# Tuning a minibinder against a galectin's β-sheet

The surface this binder covered was a stretch of β-sheet on a galectin, together with the loops at its edges. Aromatic and aliphatic side chains lay there among charged ones, and the 63-residue minibinder rested two helices across them.

Target sequence: MAASSRSQTMMGPPTFNPPVPFTTKLHGGLTARRTIIIKGYVLPTAKSFAINFKVGSSGDLALHINPRMGEGAVVRNTCVRGSWGSEERKIAHNPFGPGQFFDLSIRCGTDRFKVYNNGQHLFDYSHRLPAFQTVDTLEINGDVTLSYVQV

Starting binder: LKYRPKKPLEQMTEAERDEYQYLEDNIIYDDYLLKKAKAGGMASLTPIEQAFYRQLIRHLAAQ

Here is the predicted structure of the unmutated complex.
């Protein structure tokens, strides 16, 4: 237990204006009801960027979120032992245009990730790695500038 | 900075809880922007921070 009364459940410290590429640990691993917040700016010349929820010991990616400006798509997938699964592309709207600000909330639920931008739902992603608590690393790379990451 | 729910959380729909959760999740950043702007004005904010600060002020003015 110990989590709730400290009001400080498994929230990590905020990082202001981090450099890209950015990597940080999710102390305590990815847990149900944990929310990751990412605020940034897609470069005017951007081709793509990625947000990776990674199992540090194996390098497996539980969730790879990959906005692609040329395709106008936001590709999500999982990579286990070097093999990609099936891509998911369905999205309510695409907030990742060149020169656009974004404000992501990525909520880990028991059954799925729920992802929002500016409080508006974008997509869900059902867990493909059932032991999602082993996800202990967040990586962000590509054509983006970051203002804030809260893990 | 504190956001007050309009009704008890147990009476909210899922959508209402999602919106409230978004506001609560952003308290730290929003408070940081308000304090930084108060202390050093707009010039003390990075261009990205300025954009989010303007968004925050528009939201607060609409309350």
């Amino acid at each position: 237990m110990a989590a709730s009364s400290r009001s400080q459940t498994m929230m990590g410290p905020p990082t202001f204006n981090p450099p890209v590429p950015f990597t940080t640990k999710l102390h305590g691993g990815l847990t149900a009801r944990r929310t990751i917040i990412i605020k940034g700016y897609v470069l005017p010349t951007a081709k793509s960027f990625a947000i990776n929820f990674k199992v540090g010991s194996s390098g497996d990616l539980a969730l790879h979120i990959n906005p692609r400006m040329g395709e106008g798509a936001v590709v999500r997938n999982t990579c286990v032992r070097g093999s990609w699964g099936s891509e998911e592309r369905k999205i309510a709207h695409n907030p990742f245009g060149p020169g656009q600000f974004f404000d992501l909330s990525i909520r880990c639920g028991t059954d799925r990730f729920k992802v929002y931008n500016n409080g508006q739902h974008l997509f869900d992603y059902s867990h493909r790695l059932p032991a999602f608590q082993t996800v202990d690393t967040l990586e962000i790379n590509g054509d983006v500038t970051l203002s804030y990451v809260q893990v | 900075l504190k956001y007050r729910p309009k009704k008890p959380l147990e009476q909210m729909t899922e959508a209402e809880r999602d919106e409230y959760q978004y506001l609560e999740d952003n308290i730290i950043y929003d408070d940081y922007l308000l304090k930084k702007a108060k202390a050093g004005g707009m010039a003390s904010l990075t261009p990205i921070e300025q954009a989010f600060y303007r968004q925050l002020i528009r939201h607060l003015a609409a309350q």

At the outset, helix 1 ran from target Lys114 and Arg107 across to Phe16 and Tyr148, while helix 2 covered the area around target Phe101. All structures and substitution effects here were computed, not measured. Each step was compared with the parent, meaning the best design up to that point.

## 1. Gln55 to Lys

Changing Gln55 to Lys gave a better predicted binder. On helix 2, the glutamine had only grazed target Asp103 and Asn118. Lysine formed a salt bridge with the aspartate and a hydrogen bond to the asparagine, so its reach and positive charge probably explained the gain. This variant became the parent.

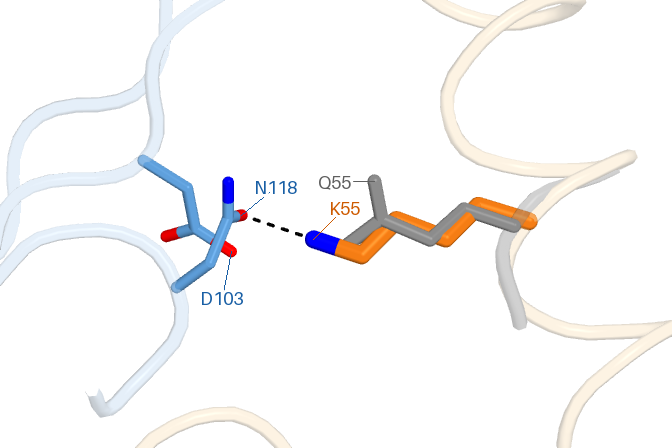
Gln55 to Lys beside target Asp103 and Asn118, with the old side chain gray, the new one orange and target residues blue. Each close-up shows one of several predicted models, with close polar atoms joined by dashes; some don't hold up in repeat predictions, and the text doesn't count them.

## 2. Asp18 to Glu and Glu19 to Tyr

With Asp18 to Glu and Glu19 to Tyr, modelled affinity was higher than the parent's. On helix 1, Glu18 kept the aspartate's salt bridge to target Arg107 and its packing against Tyr116. Position 19, previously without lasting contact, now brushed target Asn118 and Gly119. These small differences did not reveal which substitution helped. Both were carried forward.

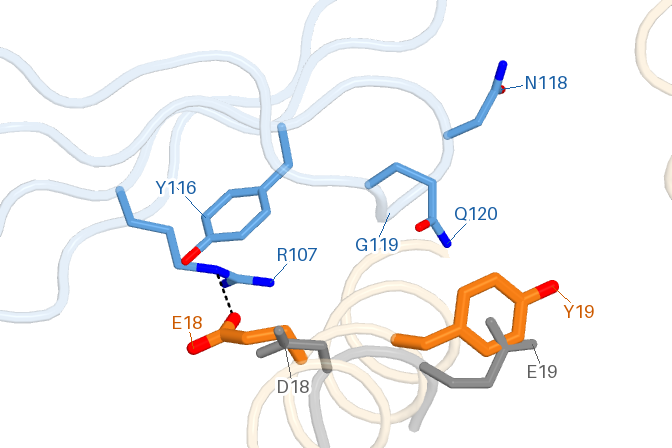
Asp18 to Glu and Glu19 to Tyr, with target Arg107, Tyr116, Asn118 and Gly119.

## 3. Ile48 to Met

The Ile48 to Met mutant roughly preserved predicted binding. From helix 2, both side chains lay against target Phe101, Thr145 and Ser147, with methionine exchanging Tyr41 for Gly40 and Leu146. Packing also shifted around binder Tyr19 and Phe52. The patch seemed to accept either hydrophobic shape, and Ile48 stayed.

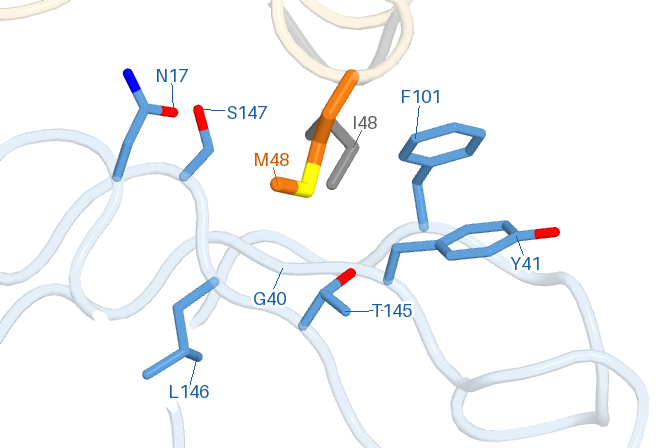
Ile48 to Met among target Gly40, Tyr41, Phe101, Thr145, Leu146 and Ser147.

## 4. Phe52 to Ile

When Phe52 was changed to Ile, binding was expected to weaken sharply. The helix 2 ring had rested against target Lys39, Phe101 and Asp103, whereas isoleucine merely skimmed Ser147. Hydrogen bonds from binder Tyr29 to target Ser147 and binder Glu49 to target Asn17 also disappeared. A shorter, branched side chain probably could not fill the ring's space. Phe52 was retained.

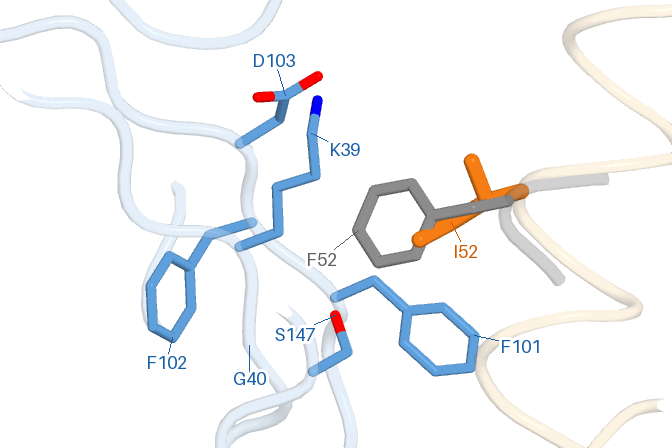
Phe52 to Ile, with target Lys39, Phe101, Asp103 and Ser147.

## 5. Tyr29 to Arg

Tyr29 to Arg was predicted to make a far worse binder. This helix 1 tyrosine had nestled against target Phe16, Lys39 and Tyr148 and hydrogen-bonded to Ser147. The variant could not be placed reliably, leaving its contacts unknown. Losing the ring and bringing a positive charge near target Lys39 were both plausible penalties. The substitution was dropped.

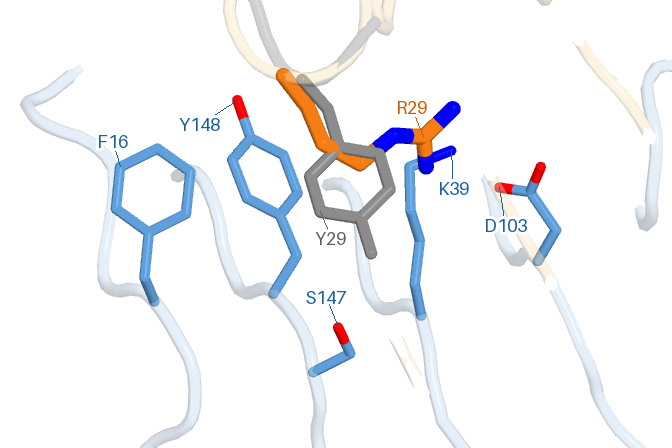
Tyr29 to Arg, with the variant overlaid on the parent's pose beside target Phe16, Lys39, Ser147 and Tyr148.

## 6. Gln21 to Thr and Asp25 to Val

Computed affinity was much lower after Gln21 to Thr and Asp25 to Val. Both helix 1 residues had engaged target Arg107, the glutamine by packing and the aspartate through a salt bridge. Thr21 made no lasting contact, and Val25 leaned on target Ile37. Loosening the hold on Arg107 probably outweighed a new salt bridge from binder Glu18 to target Lys114, though neither substitution could be blamed alone. Both were discarded.

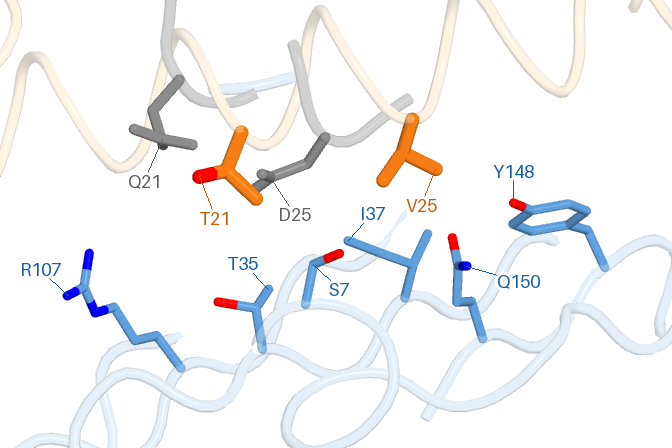
Gln21 to Thr and Asp25 to Val near target Thr35, Ile37 and Arg107.

## 7. Asn26 to Val

In the Asn26 to Val mutant, predicted binding was greatly diminished. Asparagine had hydrogen-bonded from helix 1 to target Lys39, while valine made only glancing contact with Ile37 and Lys39. Binder Phe52 also lost its packing against target Asp103. Valine's side chain cannot accept a hydrogen bond, which probably left the lysine short of a partner. The parent stood.

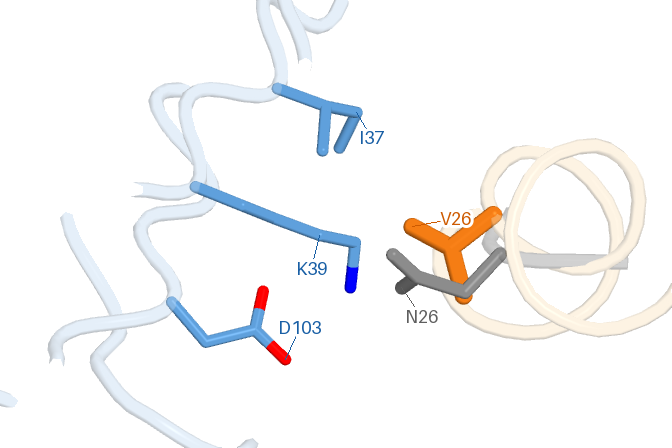
Asn26 to Val beside target Ile37, Lys39 and Asp103.

## 8. Asn26 to Ser

With Asn26 changed to Ser, binding was expected to strengthen. Serine kept the hydrogen bond to target Lys39. Nearby, binder Tyr22 gained a hydrogen bond to target Asn118, and binder Ile28 and Tyr29 gained packing against target Tyr148 and Ser147, respectively. A smaller residue that remained polar may have let the helix settle more snugly. This became the parent.

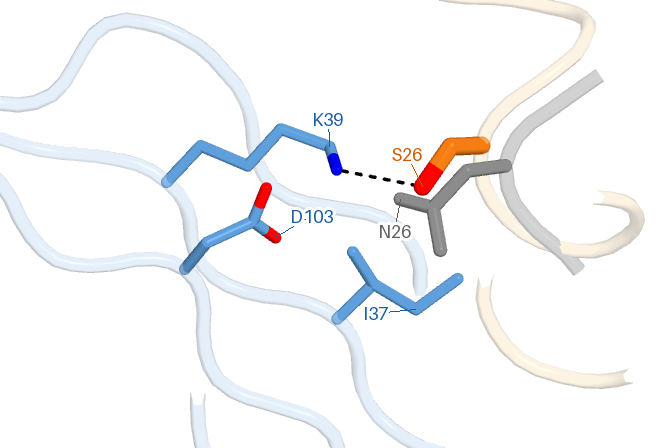
Asn26 to Ser beside target Ile37, Lys39 and Asp103.

## 9. Ile28 to Leu

Ile28 to Leu was probably a neutral change, according to the prediction. Isoleucine on helix 1 had packed against target Pro14 and Tyr148, while leucine only brushed those residues and Gln150. Close packing here apparently mattered little. The parent kept Ile28.

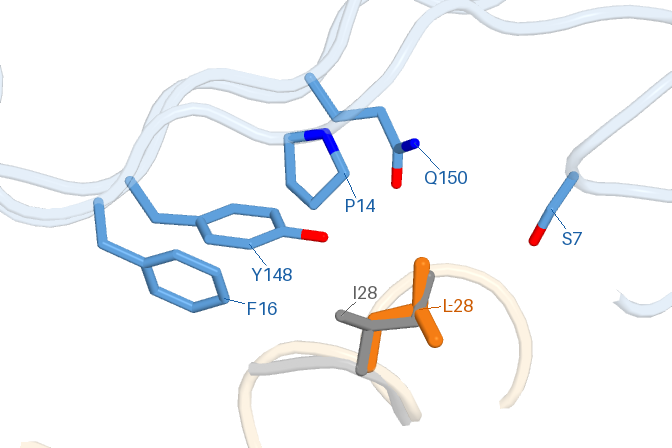
Ile28 to Leu, with target Pro14, Tyr148 and Gln150.

## 10. Arg17 to Val

The Arg17 to Val variant's modelled affinity was about the same as the parent's. Neither residue made sustained contact with the target from this helix 1 position, which likely explained why removing a charge had so little effect. Arg17 remained.

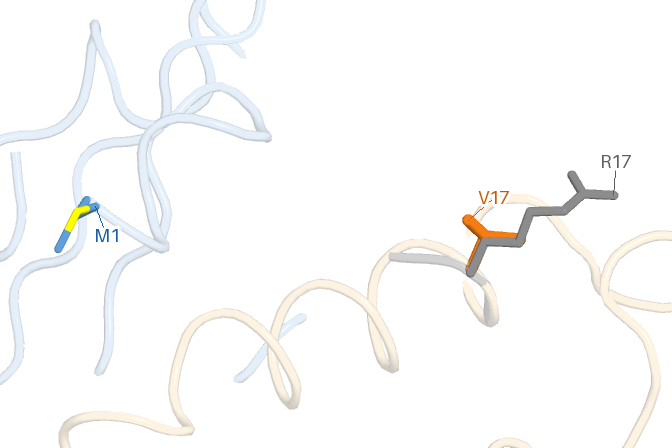
Arg17 to Val, shown with target Met1.

## 11. Tyr29 to Leu

The Tyr29 to Leu mutant showed a large fall in predicted binding. Leucine still lay against target Phe16, Lys39 and Tyr148, but lost both the packing and the hydrogen bond with Ser147. Binder Phe52 picked up contact with that serine without rescuing the design. Hydrophobicity alone seemed insufficient, and Tyr29 stayed.

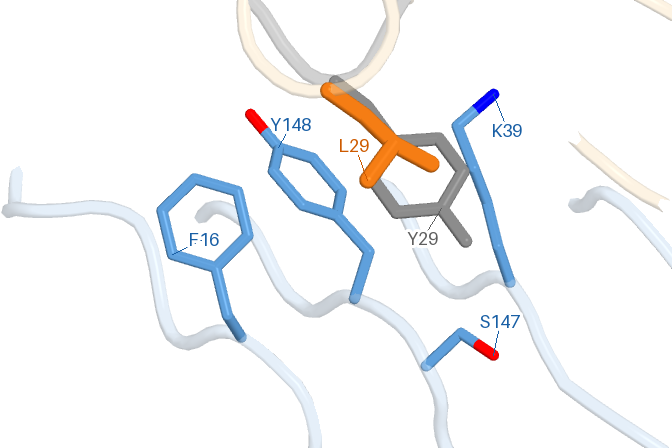
Tyr29 to Leu among target Phe16, Lys39, Ser147 and Tyr148.

## 12. Glu18 to Gln

When Glu18 was changed to Gln, binding was expected to persist largely unchanged. The neutral amide kept the packing against target Tyr116 but gave up the salt bridge and packing with Arg107. That charge pair appeared dispensable, perhaps because binder Asp25 also paired with the arginine. Glu18 was retained.

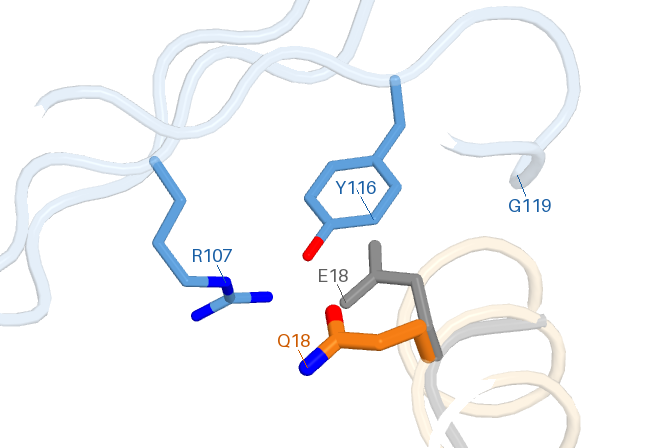
Glu18 to Gln near target Arg107, Tyr116 and Gly119.

## 13. Glu24 to Pro and Asp25 to Glu

Glu24 to Pro with Asp25 to Glu made a far worse predicted binder. Glu24 had no regular target partner, while Asp25 had packed against target Ile37 and formed a salt bridge with Arg107. No trustworthy placement emerged for the variant. Proline may have disrupted helix 1, or the longer acid may have fitted poorly, but the effects could not be separated. Neither was kept.

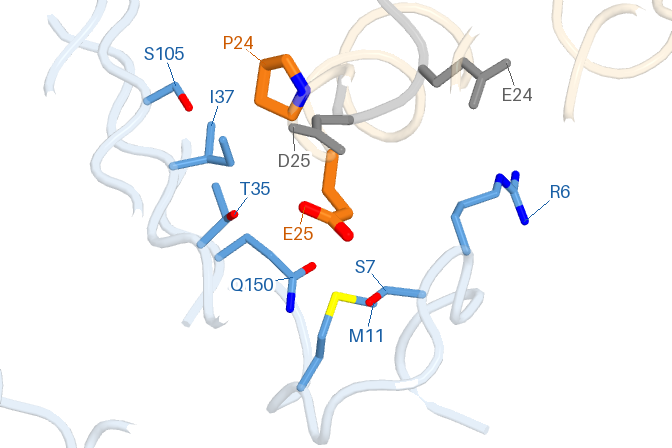
Glu24 to Pro and Asp25 to Glu, with target Arg6, Thr35, Ile37 and Ser105.

## 14. Gln21 to Pro

For Gln21 to Pro, computed affinity was far below the parent's. Glutamine had lain against target Arg6 and Arg107; proline kept only Arg6, and the binder shifted. Binder Tyr22 gained packing with target Ser105 but lost its hydrogen bond to Asn118. Binder Glu18 came away from target Tyr116, and binder Asp25 lost its salt bridge to target Arg107. Proline lacks the backbone hydrogen that helices rely on, so distortion of helix 1 was a likely cause. Gln21 stayed.

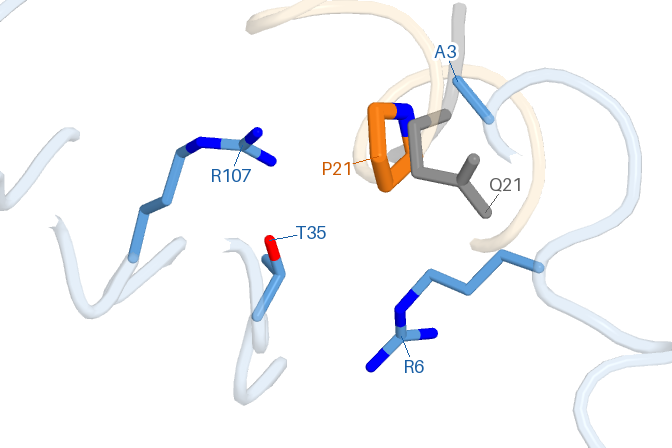
Gln21 to Pro, with the parent overlaid on the new pose near target Arg6, Thr35 and Arg107.

## 15. Thr46 to Ser

Predicted binding was essentially preserved in the Thr46 to Ser mutant. This loop residue lost its faint contact with target Asn17. Meanwhile, binder Tyr32 gained a hydrogen bond to that asparagine, and binder Phe52 met target Ser147. The threonine's methyl group seemed unimportant, and the parent was unchanged.

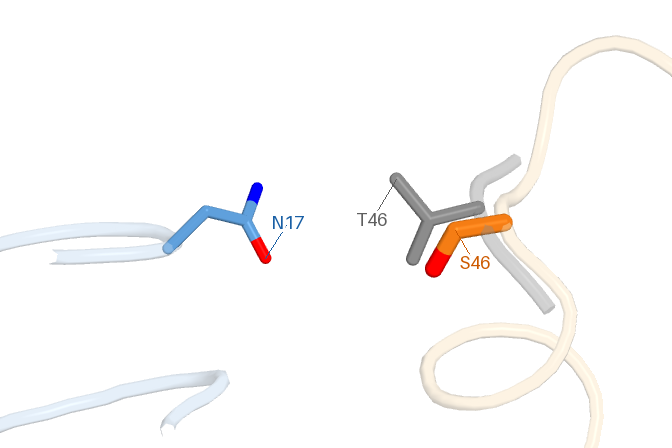
Thr46 to Ser beside target Asn17.

## 16. Tyr29 to Met

On changing Tyr29 to Met, binding was expected to weaken. Methionine maintained packing with target Phe16, Lys39, Ser147 and Tyr148, and binder Phe52 also reached Ser147, but the hydrogen bond to that serine was gone. The loss was milder than with leucine, possibly because methionine still reached the serine. Tyrosine's ring and hydroxyl apparently suited the site better, and it was kept.

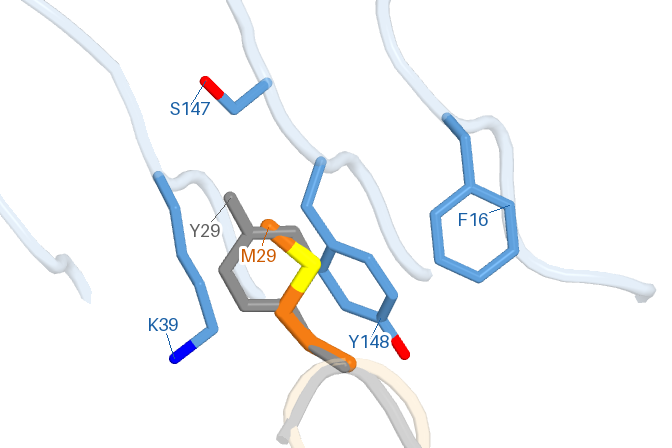
Tyr29 to Met among target Phe16, Lys39, Ser147 and Tyr148.

## 17. Glu14 to His

Glu14 to His came out as a roughly neutral change in predicted binding. A salt bridge from helix 1 to target Lys114 gave way to a light touch on Tyr116, and binder Tyr19 gained packing against target Gly119. Salt bridges at an interface's rim often contribute little, which may have applied here. Glu14 remained.

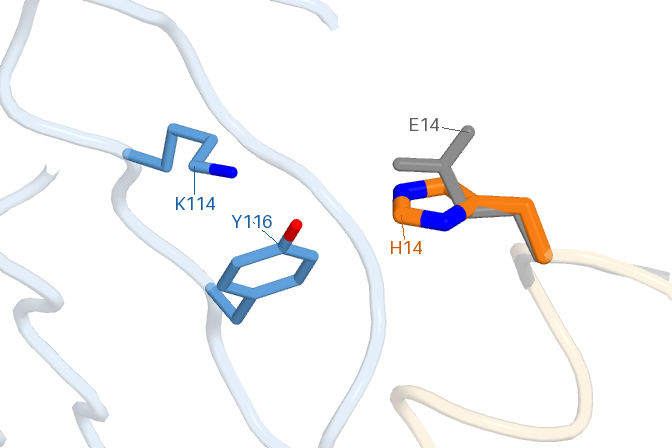
Glu14 to His near target Lys114 and Tyr116.

## 18. Glu18 to Asp and Tyr22 to Trp

With Glu18 to Asp and Tyr22 to Trp, modelled affinity stayed near the parent's. Asp18 kept the salt bridge to target Arg107 and the packing against Tyr116, adding a backbone hydrogen bond with the former and a hydrogen bond to the latter. On helix 1, Trp22 covered target Asp103, Asn118 and Gly119 as tyrosine had, still hydrogen-bonding to Asp103 but no longer to Asn118.

Salt bridges from binder Asp25 to target Arg107 and binder Lys55 to target Asp103 were lost. Gains and losses may have cancelled, and neither substitution was adopted.

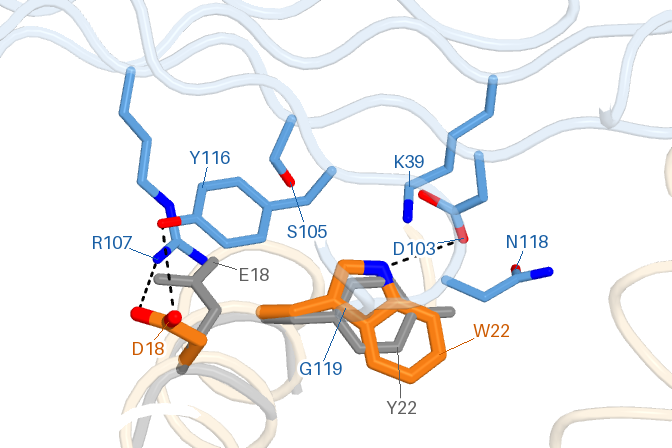
Glu18 to Asp and Tyr22 to Trp, with target Asp103, Arg107, Tyr116, Asn118 and Gly119.

## 19. Leu9 to Phe

The Leu9 to Phe mutant left predicted binding about where it was. Neither side chain engaged the target consistently from this loop, so the ring apparently had nothing to add. Leu9 stayed.

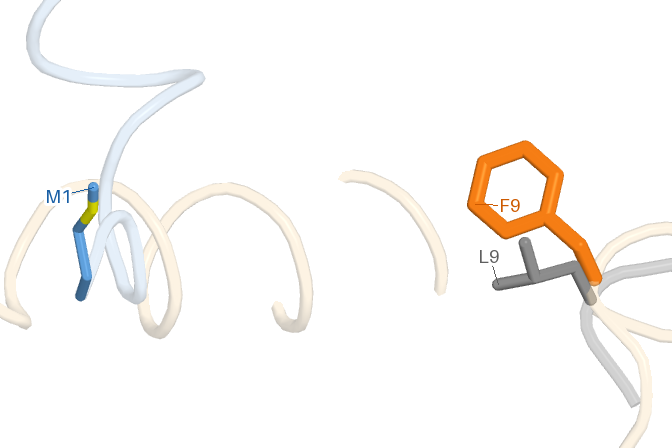
Leu9 to Phe, shown with target Met1.

## The resulting design and what the target wanted

The best design came from step 8. It carried Asp18 to Glu, Glu19 to Tyr, Asn26 to Ser and Gln55 to Lys, and was predicted to bind far better than the start, with a confidently modelled interface.

Final binder: LKYRPKKPLEQMTEAEREYYQYLEDSIIYDDYLLKKAKAGGMASLTPIEQAFYRKLIRHLAAQ

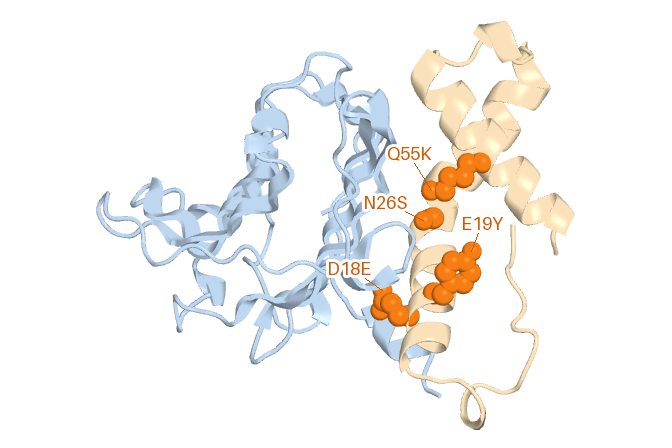
The whole final complex, with the target pale blue, the binder pale orange and side chains that differ from the start as orange spheres.

The predictions favored aromatic anchors at binder positions 29 and 52. Tyr29 combined packing against target Phe16, Lys39 and Tyr148 with a hydrogen bond to Ser147, while Phe52 covered target Lys39, Phe101 and Asp103.

Around them, the preference was for matched polar partners: a small hydrogen-bonding serine at 26 for target Lys39, and lysine at 55 for target Asp103 and Asn118. Keeping binder Gln21 and Asp25 against target Arg107 was also favored, although Asp25 was never changed alone. Binder Glu18 and Tyr19 helped as a pair, but the charge at 18 appeared optional. Positions 9, 14, 17, 28, 46 and 48 tolerated the replacements tried, as did 22 when tryptophan came with Asp18.

The predictions argued against aliphatic replacements for either anchor, arginine at 29, valine at 26 and proline in the middle of helix 1.